The target is an AraC family transcriptional regulator from Streptomycetaceae, possibly just one domain of it: MDHSSLQELLTPVTARTDPTAYDVRVAVIPTGQRPEPDDWHDAQWVTVGGLPYASLLVGPGSAVQVSRGPYRTWVEITAPPEKPVIASPTFHVT

The starting binder is a nanobody: QLQLVESGGGLVQPGGSLRLSCEASGFTFSDDDMYWYRQAPGKQRELVAFIREDGSPNYADSVKGRFTISRDNAKNTVYLQMNSLRPEDTAIYYCVTAKLSSSAYLLYWGKGTPVTVSS

The two are predicted to dock like this:
Amino acid sequence: MDHSSLQELLTPVTARTDPTAYDVRVAVIPTGQRPEPDDWHDAQWVTVGGLPYASLLVGPGSAVQVSRGPYRTWVEITAPPEKPVIASPTFHVT
Amino acid sequence: QLQLVESGGGLVQPGGSLRLSCEASGFTFSDDDMYWYRQAPGKQRELVAFIREDGSPNYADSVKGRFTISRDNAKNTVYLQMNSLRPEDTAIYYCVTAKLSSSAYLLYWGKGTPVTVSS
């Protein structure tokens, strides 16, 4: 992923039930760190290959900017009474 | 550079037909699944249909039996034949693909082609 590009970043979400009925937020965080309250951004659901993904616009001109280095996405799903959070594998911003 | 360019949208009466095209460049088209999404004003974007690299189609229930997705790998083009159009099909239609880049999974959208179904 190039740090100077404006792109939609996908995170797969696996759940027992269809998660797309619920609000979703994503945080893009350097590997080794955890999200702070201000790191969360509203995301959208997309279906790719029949599977749900949380999609977040990242790059210049968006709400989310990144530098070069290793990152993870963190996905928060608001499914009352629960609010599960999952983290992706590391990906690299170049 | 990866590009997706849609065409074929327009104004059509209910019951009419349109054929959308999406020309792809900057990647190996024949290896990828291709998607049509649509987004009406004030609504979330929704999957309409997709076609796997082997030509196997899949449709949303709302369009099954009315829309046909196809691909021509020699022309790097995916098509959406839309028949029996209804006012609720009014939206901007987007050609979409997802690709792995530097361990990040990225969603690429075309510019969109508007479709209006109205009497």

The site is mostly strands, covering target Gln7 to Pro12, Gln44 to Ser55, and Phe91 and His92, plus loop residues such as Met1 and Gly49. The nanobody's CDR3 pairs its backbone with target Glu8 and Leu10, while framework Arg45 forms a salt bridge with Glu8. Numbering is sequential along each chain and follows no antibody scheme. Nothing here is measured: structures and binding effects are all computational predictions.

## Round 1: S103G

Binder Ser103 rests against target Phe91. With S103G, predicted binding improves over the start, and the mutation is kept. Gly103 only grazes Phe91, but binder Ser102 now packs against target His92. Glycine's flexibility may let the loop settle more comfortably.

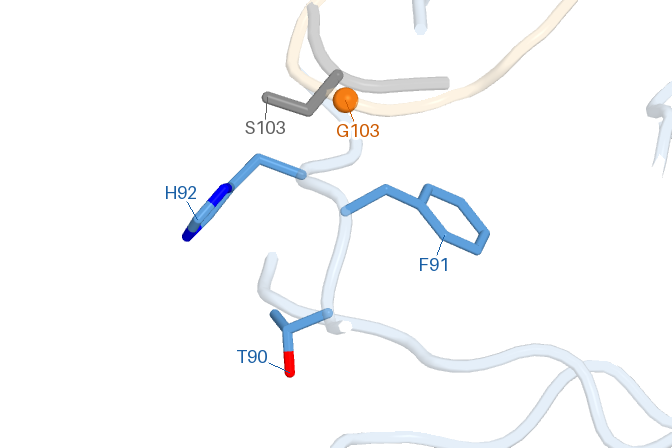
S103G near target Thr90, Phe91 and His92, with the old side chain gray, the new residue orange and the target's residues blue. In every panel, a dashed line is a polar contact in that particular model; only those that persist from model to model count as bonds in the text.

## Round 2: Y108S

Binder Tyr108 hydrogen-bonds to target Gln7. The Y108S variant is predicted to perform worse than the best design so far. Serine makes no lasting contact, probably because its hydroxyl cannot reach as far.

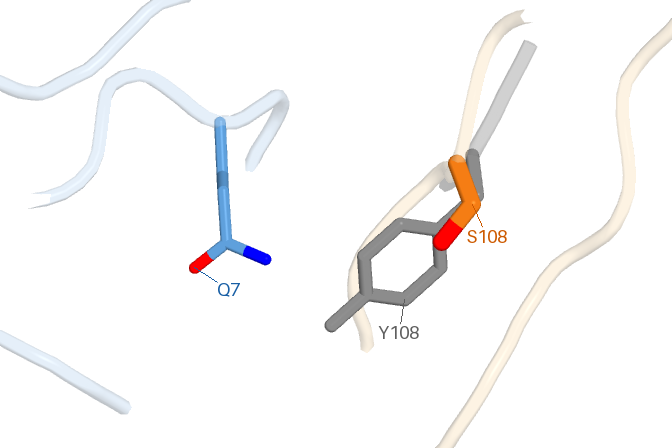
Y108S beside target Gln7.

## Round 3: Y35V and L106H

Binder Tyr35, in CDR1, lies against target Val48 and Gly49 and hydrogen-bonds to the Gly49 backbone. Binder Leu106 covers target Met1, Gln7 and Leu9. Set against the best design so far, the double variant is expected to bind far more weakly.

No reliable pose emerges. Valine cannot make tyrosine's hydrogen bond, and histidine brings polarity to a largely greasy patch, so either could be responsible.

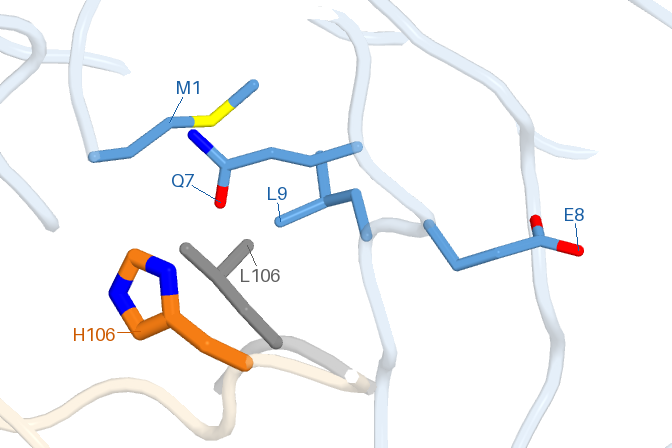
L106H with target Met1, Gln7, Glu8 and Leu9.

## Round 4: S102K

Binder Ser102 touches target His92 and pairs with its backbone. Versus the best design so far, S102K binds worse in the prediction.

Lysine keeps the backbone bond but leans on target Thr94 instead. Binder Ser101 loses a hydrogen bond to target Met1, and packing is lost between binder Ala104 and Met1 and between binder Tyr37 and target Val46. A long, positive side chain may unsettle the loop near the target's amino terminus.

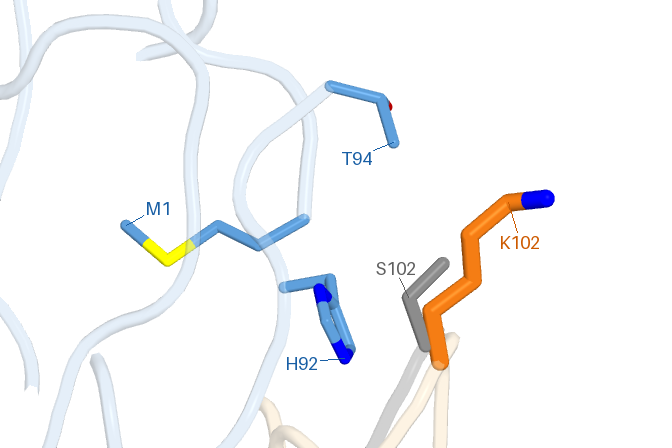
S102K among target Met1, His92 and Thr94.

## Round 5: F50Y and Y105F

Binder Phe50, in CDR2, contacts target Gly49, while binder Tyr105 sits against target Leu10 and Tyr53. With both mutations, computed binding holds steady, and neither is kept. Tyr50 only brushes Gly49, and Phe105 preserves the packing and the backbone bond to Leu10.

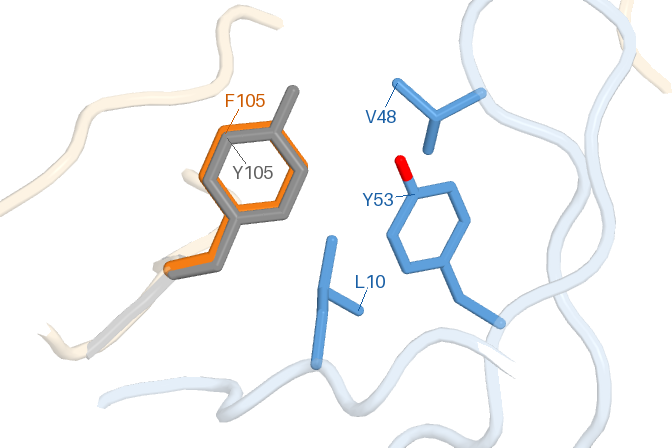
Y105F with target Leu10, Val48 and Tyr53.

## Round 6: L107W

Binder Leu107 pairs with the backbone of target Glu8 and nestles among Glu8, Leu10 and Val46. The L107W variant is modelled as performing far worse than the best design so far. Its placement is uncertain, but tryptophan is probably too large to fit without disturbing the backbone pairing.

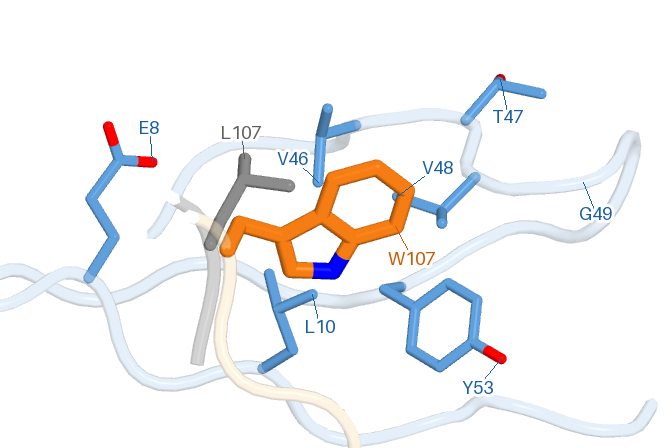
L107W laid onto the earlier design's pose, near target Glu8, Leu10, Val46 and Tyr53.

## Round 7: Y35F and Y108L

Binder Tyr35 and Tyr108 hydrogen-bond to target Gly49 and Gln7, respectively. This variant is predicted to bind much more weakly than the best design so far.

Phe35 still packs but cannot form the bond, and Leu108 has no stable contact. Binder Tyr37 and Tyr105 also lose their packing against target Val46 and Tyr53, respectively. The missing hydrogen bonds plausibly matter, though the mutations' shares cannot be separated.

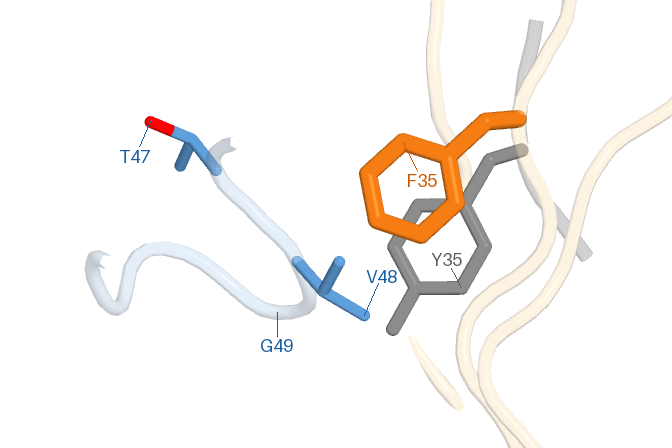
Y35F beside target Thr47, Val48 and Gly49.

## Round 8: Y105F and L106Y

Binder Tyr105 touches target Leu10 and Tyr53, and its neighbour Leu106 touches target Met1, Gln7 and Leu9. Versus the best design so far, the pair is computed to bind far worse, with no dependable pose. Since Y105F was tolerated alongside F50Y, suspicion falls on the bulky ring at 106.

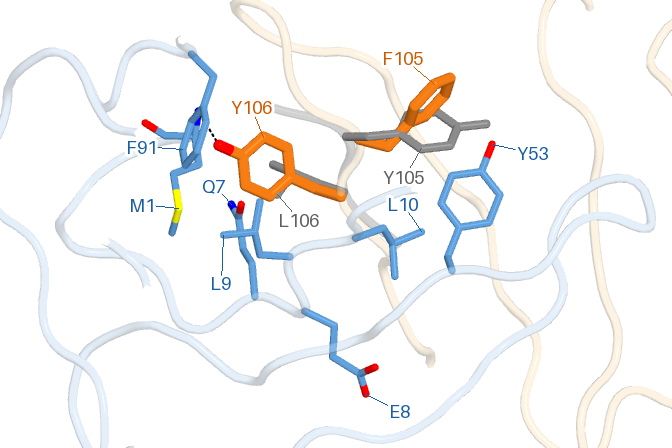
L106Y and Y105F with target Met1, Gln7, Leu9, Leu10 and Tyr53.

## Round 9: Y105F

Here the only change removes the hydroxyl from binder Tyr105, next to target Leu10 and Tyr53. Predicted binding is essentially unchanged, and tyrosine stays. Phenylalanine makes the same contacts, suggesting that the hydroxyl is dispensable and that L106Y drove the previous loss.

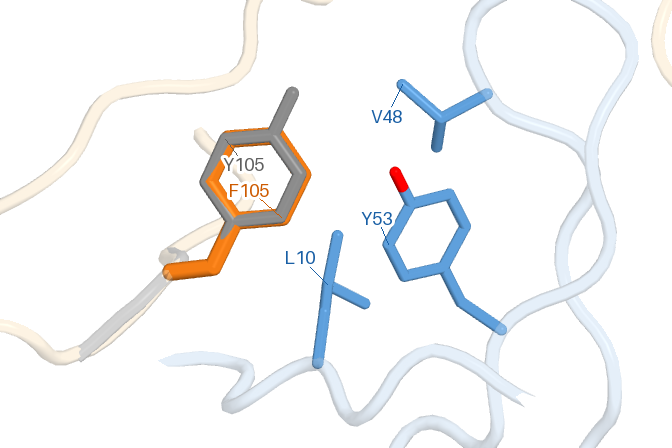
Y105F near target Leu10, Val48 and Tyr53.

## Round 10: S101Y

Binder Ser101 hydrogen-bonds to the backbone of target Met1 through both its own backbone and its side chain. The S101Y variant is expected to perform far worse than the best design so far. It cannot be placed with confidence, so crowding by the ring is only a guess.

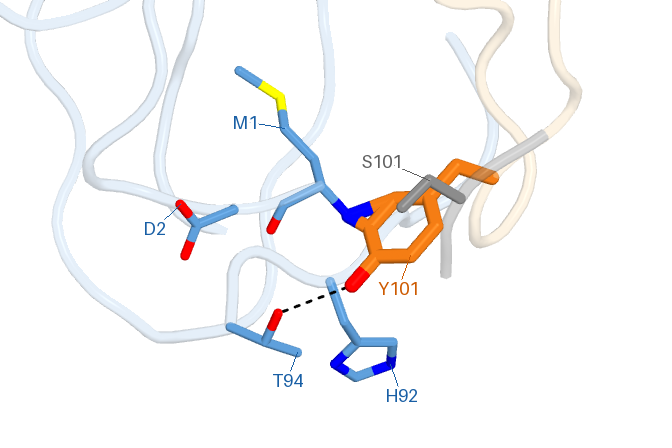
S101Y with target Met1, Asp2, His92 and Thr94.

## Round 11: S101E and S102D

Binder Ser101 and Ser102 hold target Met1 and His92, respectively. Compared with the best design so far, this variant is predicted to bind tighter, and both mutations join S103G.

Glu101 keeps only the backbone pairing with Met1, while Asp102 adds a hydrogen bond to the Met1 backbone and retains the His92 contacts. Negative charge may suit the target's amino terminus, which would also fit the lysine result, but neither mutation is tested alone.

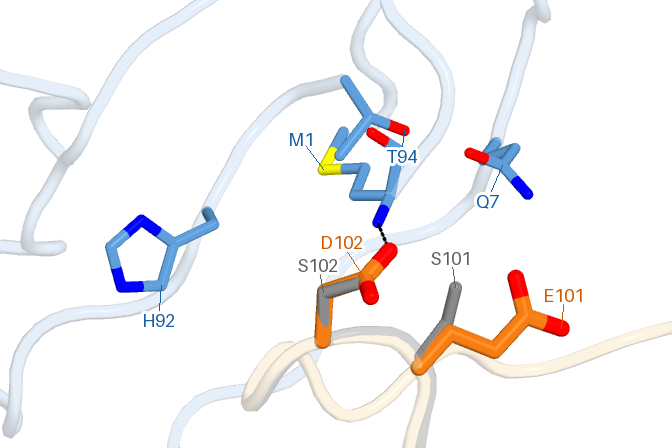
S101E and S102D among target Met1, Gln7, His92 and Thr94.

## Round 12: A98L

Binder Ala98, early in CDR3, scarcely reaches target Val48. Versus the best design so far, A98L binds better in the model and is carried forward.

Leucine spans target Leu10, Val48 and Tyr53, apparently filling hydrophobic space that alanine leaves empty. Binder Arg45 gains packing against target Val46, as does binder Tyr105 against target Pro12, while binder Tyr35 stops packing against target Gly49.

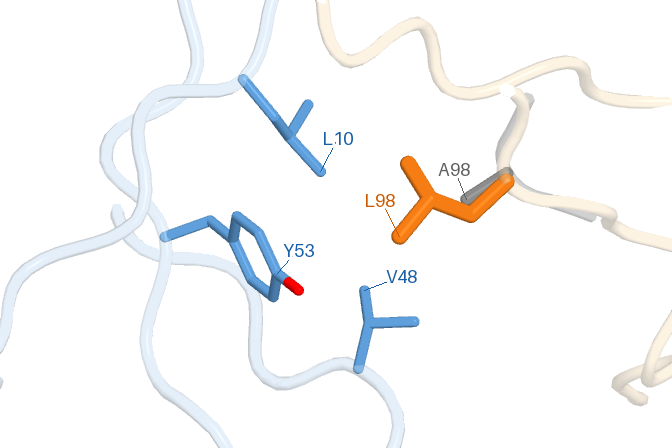
A98L with target Leu10, Val48 and Tyr53.

## Round 13: L106T

Binder Leu106 still lies across target Met1, Gln7 and Leu9. With L106T, predicted binding deteriorates sharply versus the best design so far. Threonine touches only Gln7, and is likely too short and polar to cover the two hydrophobic residues.

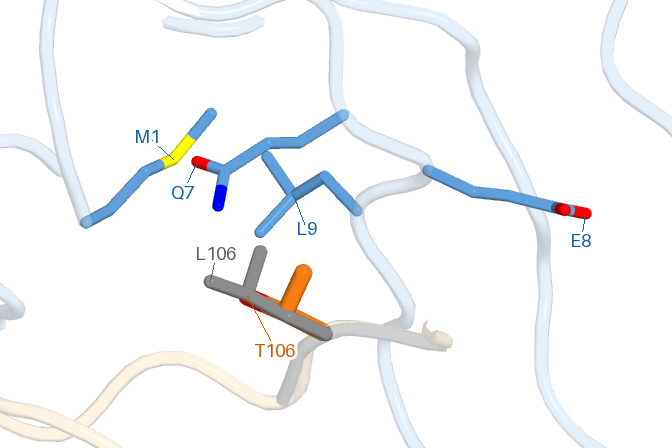
L106T beside target Met1, Gln7, Glu8 and Leu9.

## Round 14: A104M

Binder Ala104 is tucked against target Met1 and Phe91. The A104M variant is computed to perform far worse than the best design so far.

Methionine keeps those contacts and adds target Leu9, but binder Asp102 loses its hydrogen bond to Met1 and its packing against target His92. The extra bulk may lever the neighbouring stretch of loop out of place.

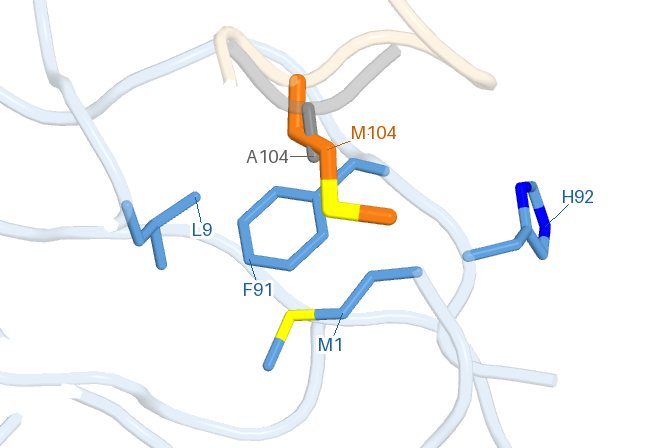
A104M among target Met1, Leu9, Phe91 and His92.

## Round 15: L106I

This swaps binder Leu106, over target Met1, Gln7 and Leu9, for its isomer. The variant and the best design so far are expected to bind about the same, so leucine stays. Isoleucine reaches the same residues, although binder Ala104 loses touch with Met1. A medium-sized aliphatic side chain seems to be what matters.

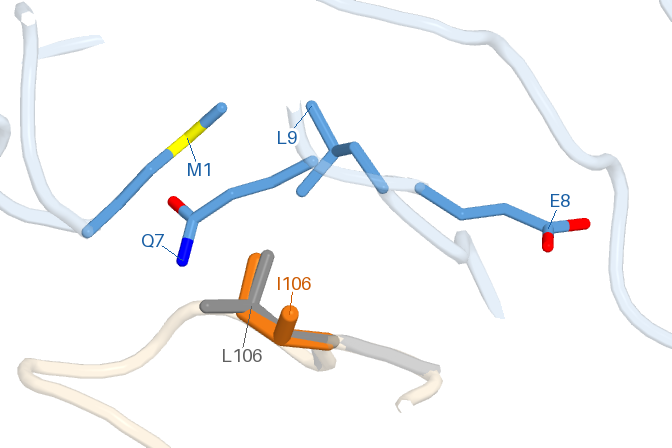
L106I with target Met1, Gln7, Glu8 and Leu9.

## Round 16: Y105W

Binder Tyr105 now contacts target Leu10, Pro12 and Tyr53. Versus the best design so far, Y105W is predicted to bind about equally well and is not kept. Tryptophan gives up Tyr53 but retains the rest, including the backbone bond, suggesting room for different aromatic rings.

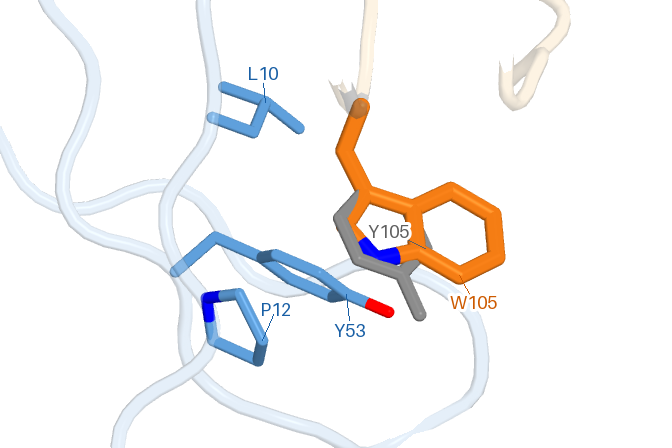
Y105W near target Leu10, Pro12 and Tyr53.

## Round 17: P57T and K99L

Neither binder Pro57, in CDR2, nor Lys99, in CDR3, consistently touches the target. With both mutated, modelled binding holds steady, and the best design so far stands. The new residues make no lasting contact either, which probably explains the result.

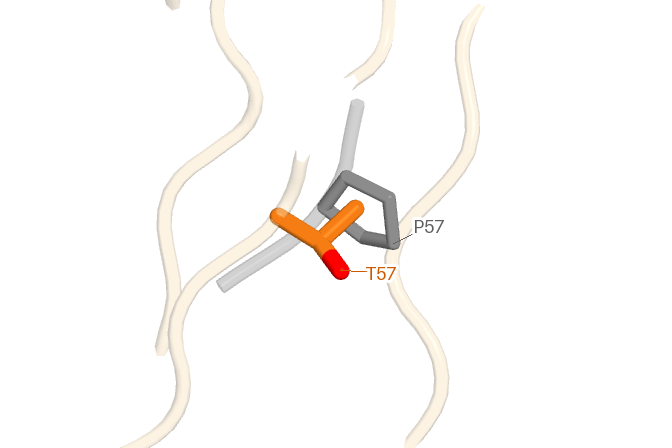
P57T, with no target residue close enough to draw.

## What this target wants

The best design overall carries A98L, S101E, S102D and S103G, and is predicted to bind far better than the start: QLQLVESGGGLVQPGGSLRLSCEASGFTFSDDDMYWYRQAPGKQRELVAFIREDGSPNYADSVKGRFTISRDNAKNTVYLQMNSLRPEDTAIYYCVTLKLEDGAYLLYWGKGTPVTVSS

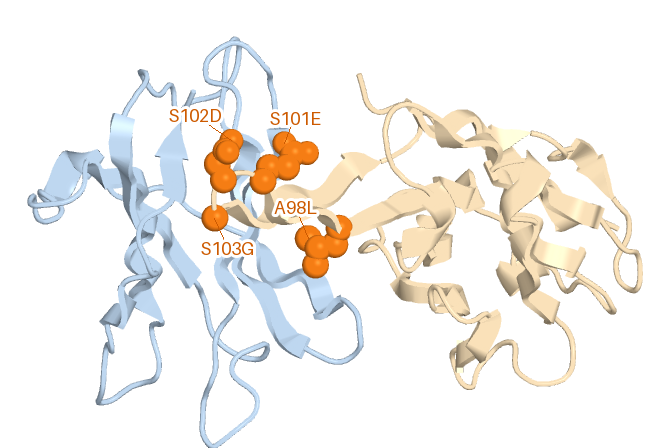
The final complex, with the target pale blue, the binder pale orange and side chains that differ from the start as orange spheres.

The predictions favor a CDR3 whose backbone pairs with target His92, Leu10 and Glu8 through binder positions 102, 105 and 107. Around that pairing they favor leucine at 98 and 107 for the hydrophobic surface around target Leu10, leucine or isoleucine at 106, and an aromatic ring at 105. Near target Met1, they prefer the acidic pair at 101 and 102, followed by small residues, Gly103 and Ala104.

Binder Tyr108 is worth keeping for its hydrogen bond to target Gln7. So, tentatively, is binder Tyr35 against target Val48, though it is never mutated alone. Framework Tyr37, Arg45 and Trp109 supply polar contacts to target Thr47, Ser55 and Glu8, and their alternatives are untested.

The predictions argue against bulky rings at 101, 106 and 107, methionine at 104, lysine at 102, and short polar side chains at 106 and 108. Added bulk appears to pay where there is space to fill, as at 98, and to cost where it disturbs neighbouring contacts, as at 104.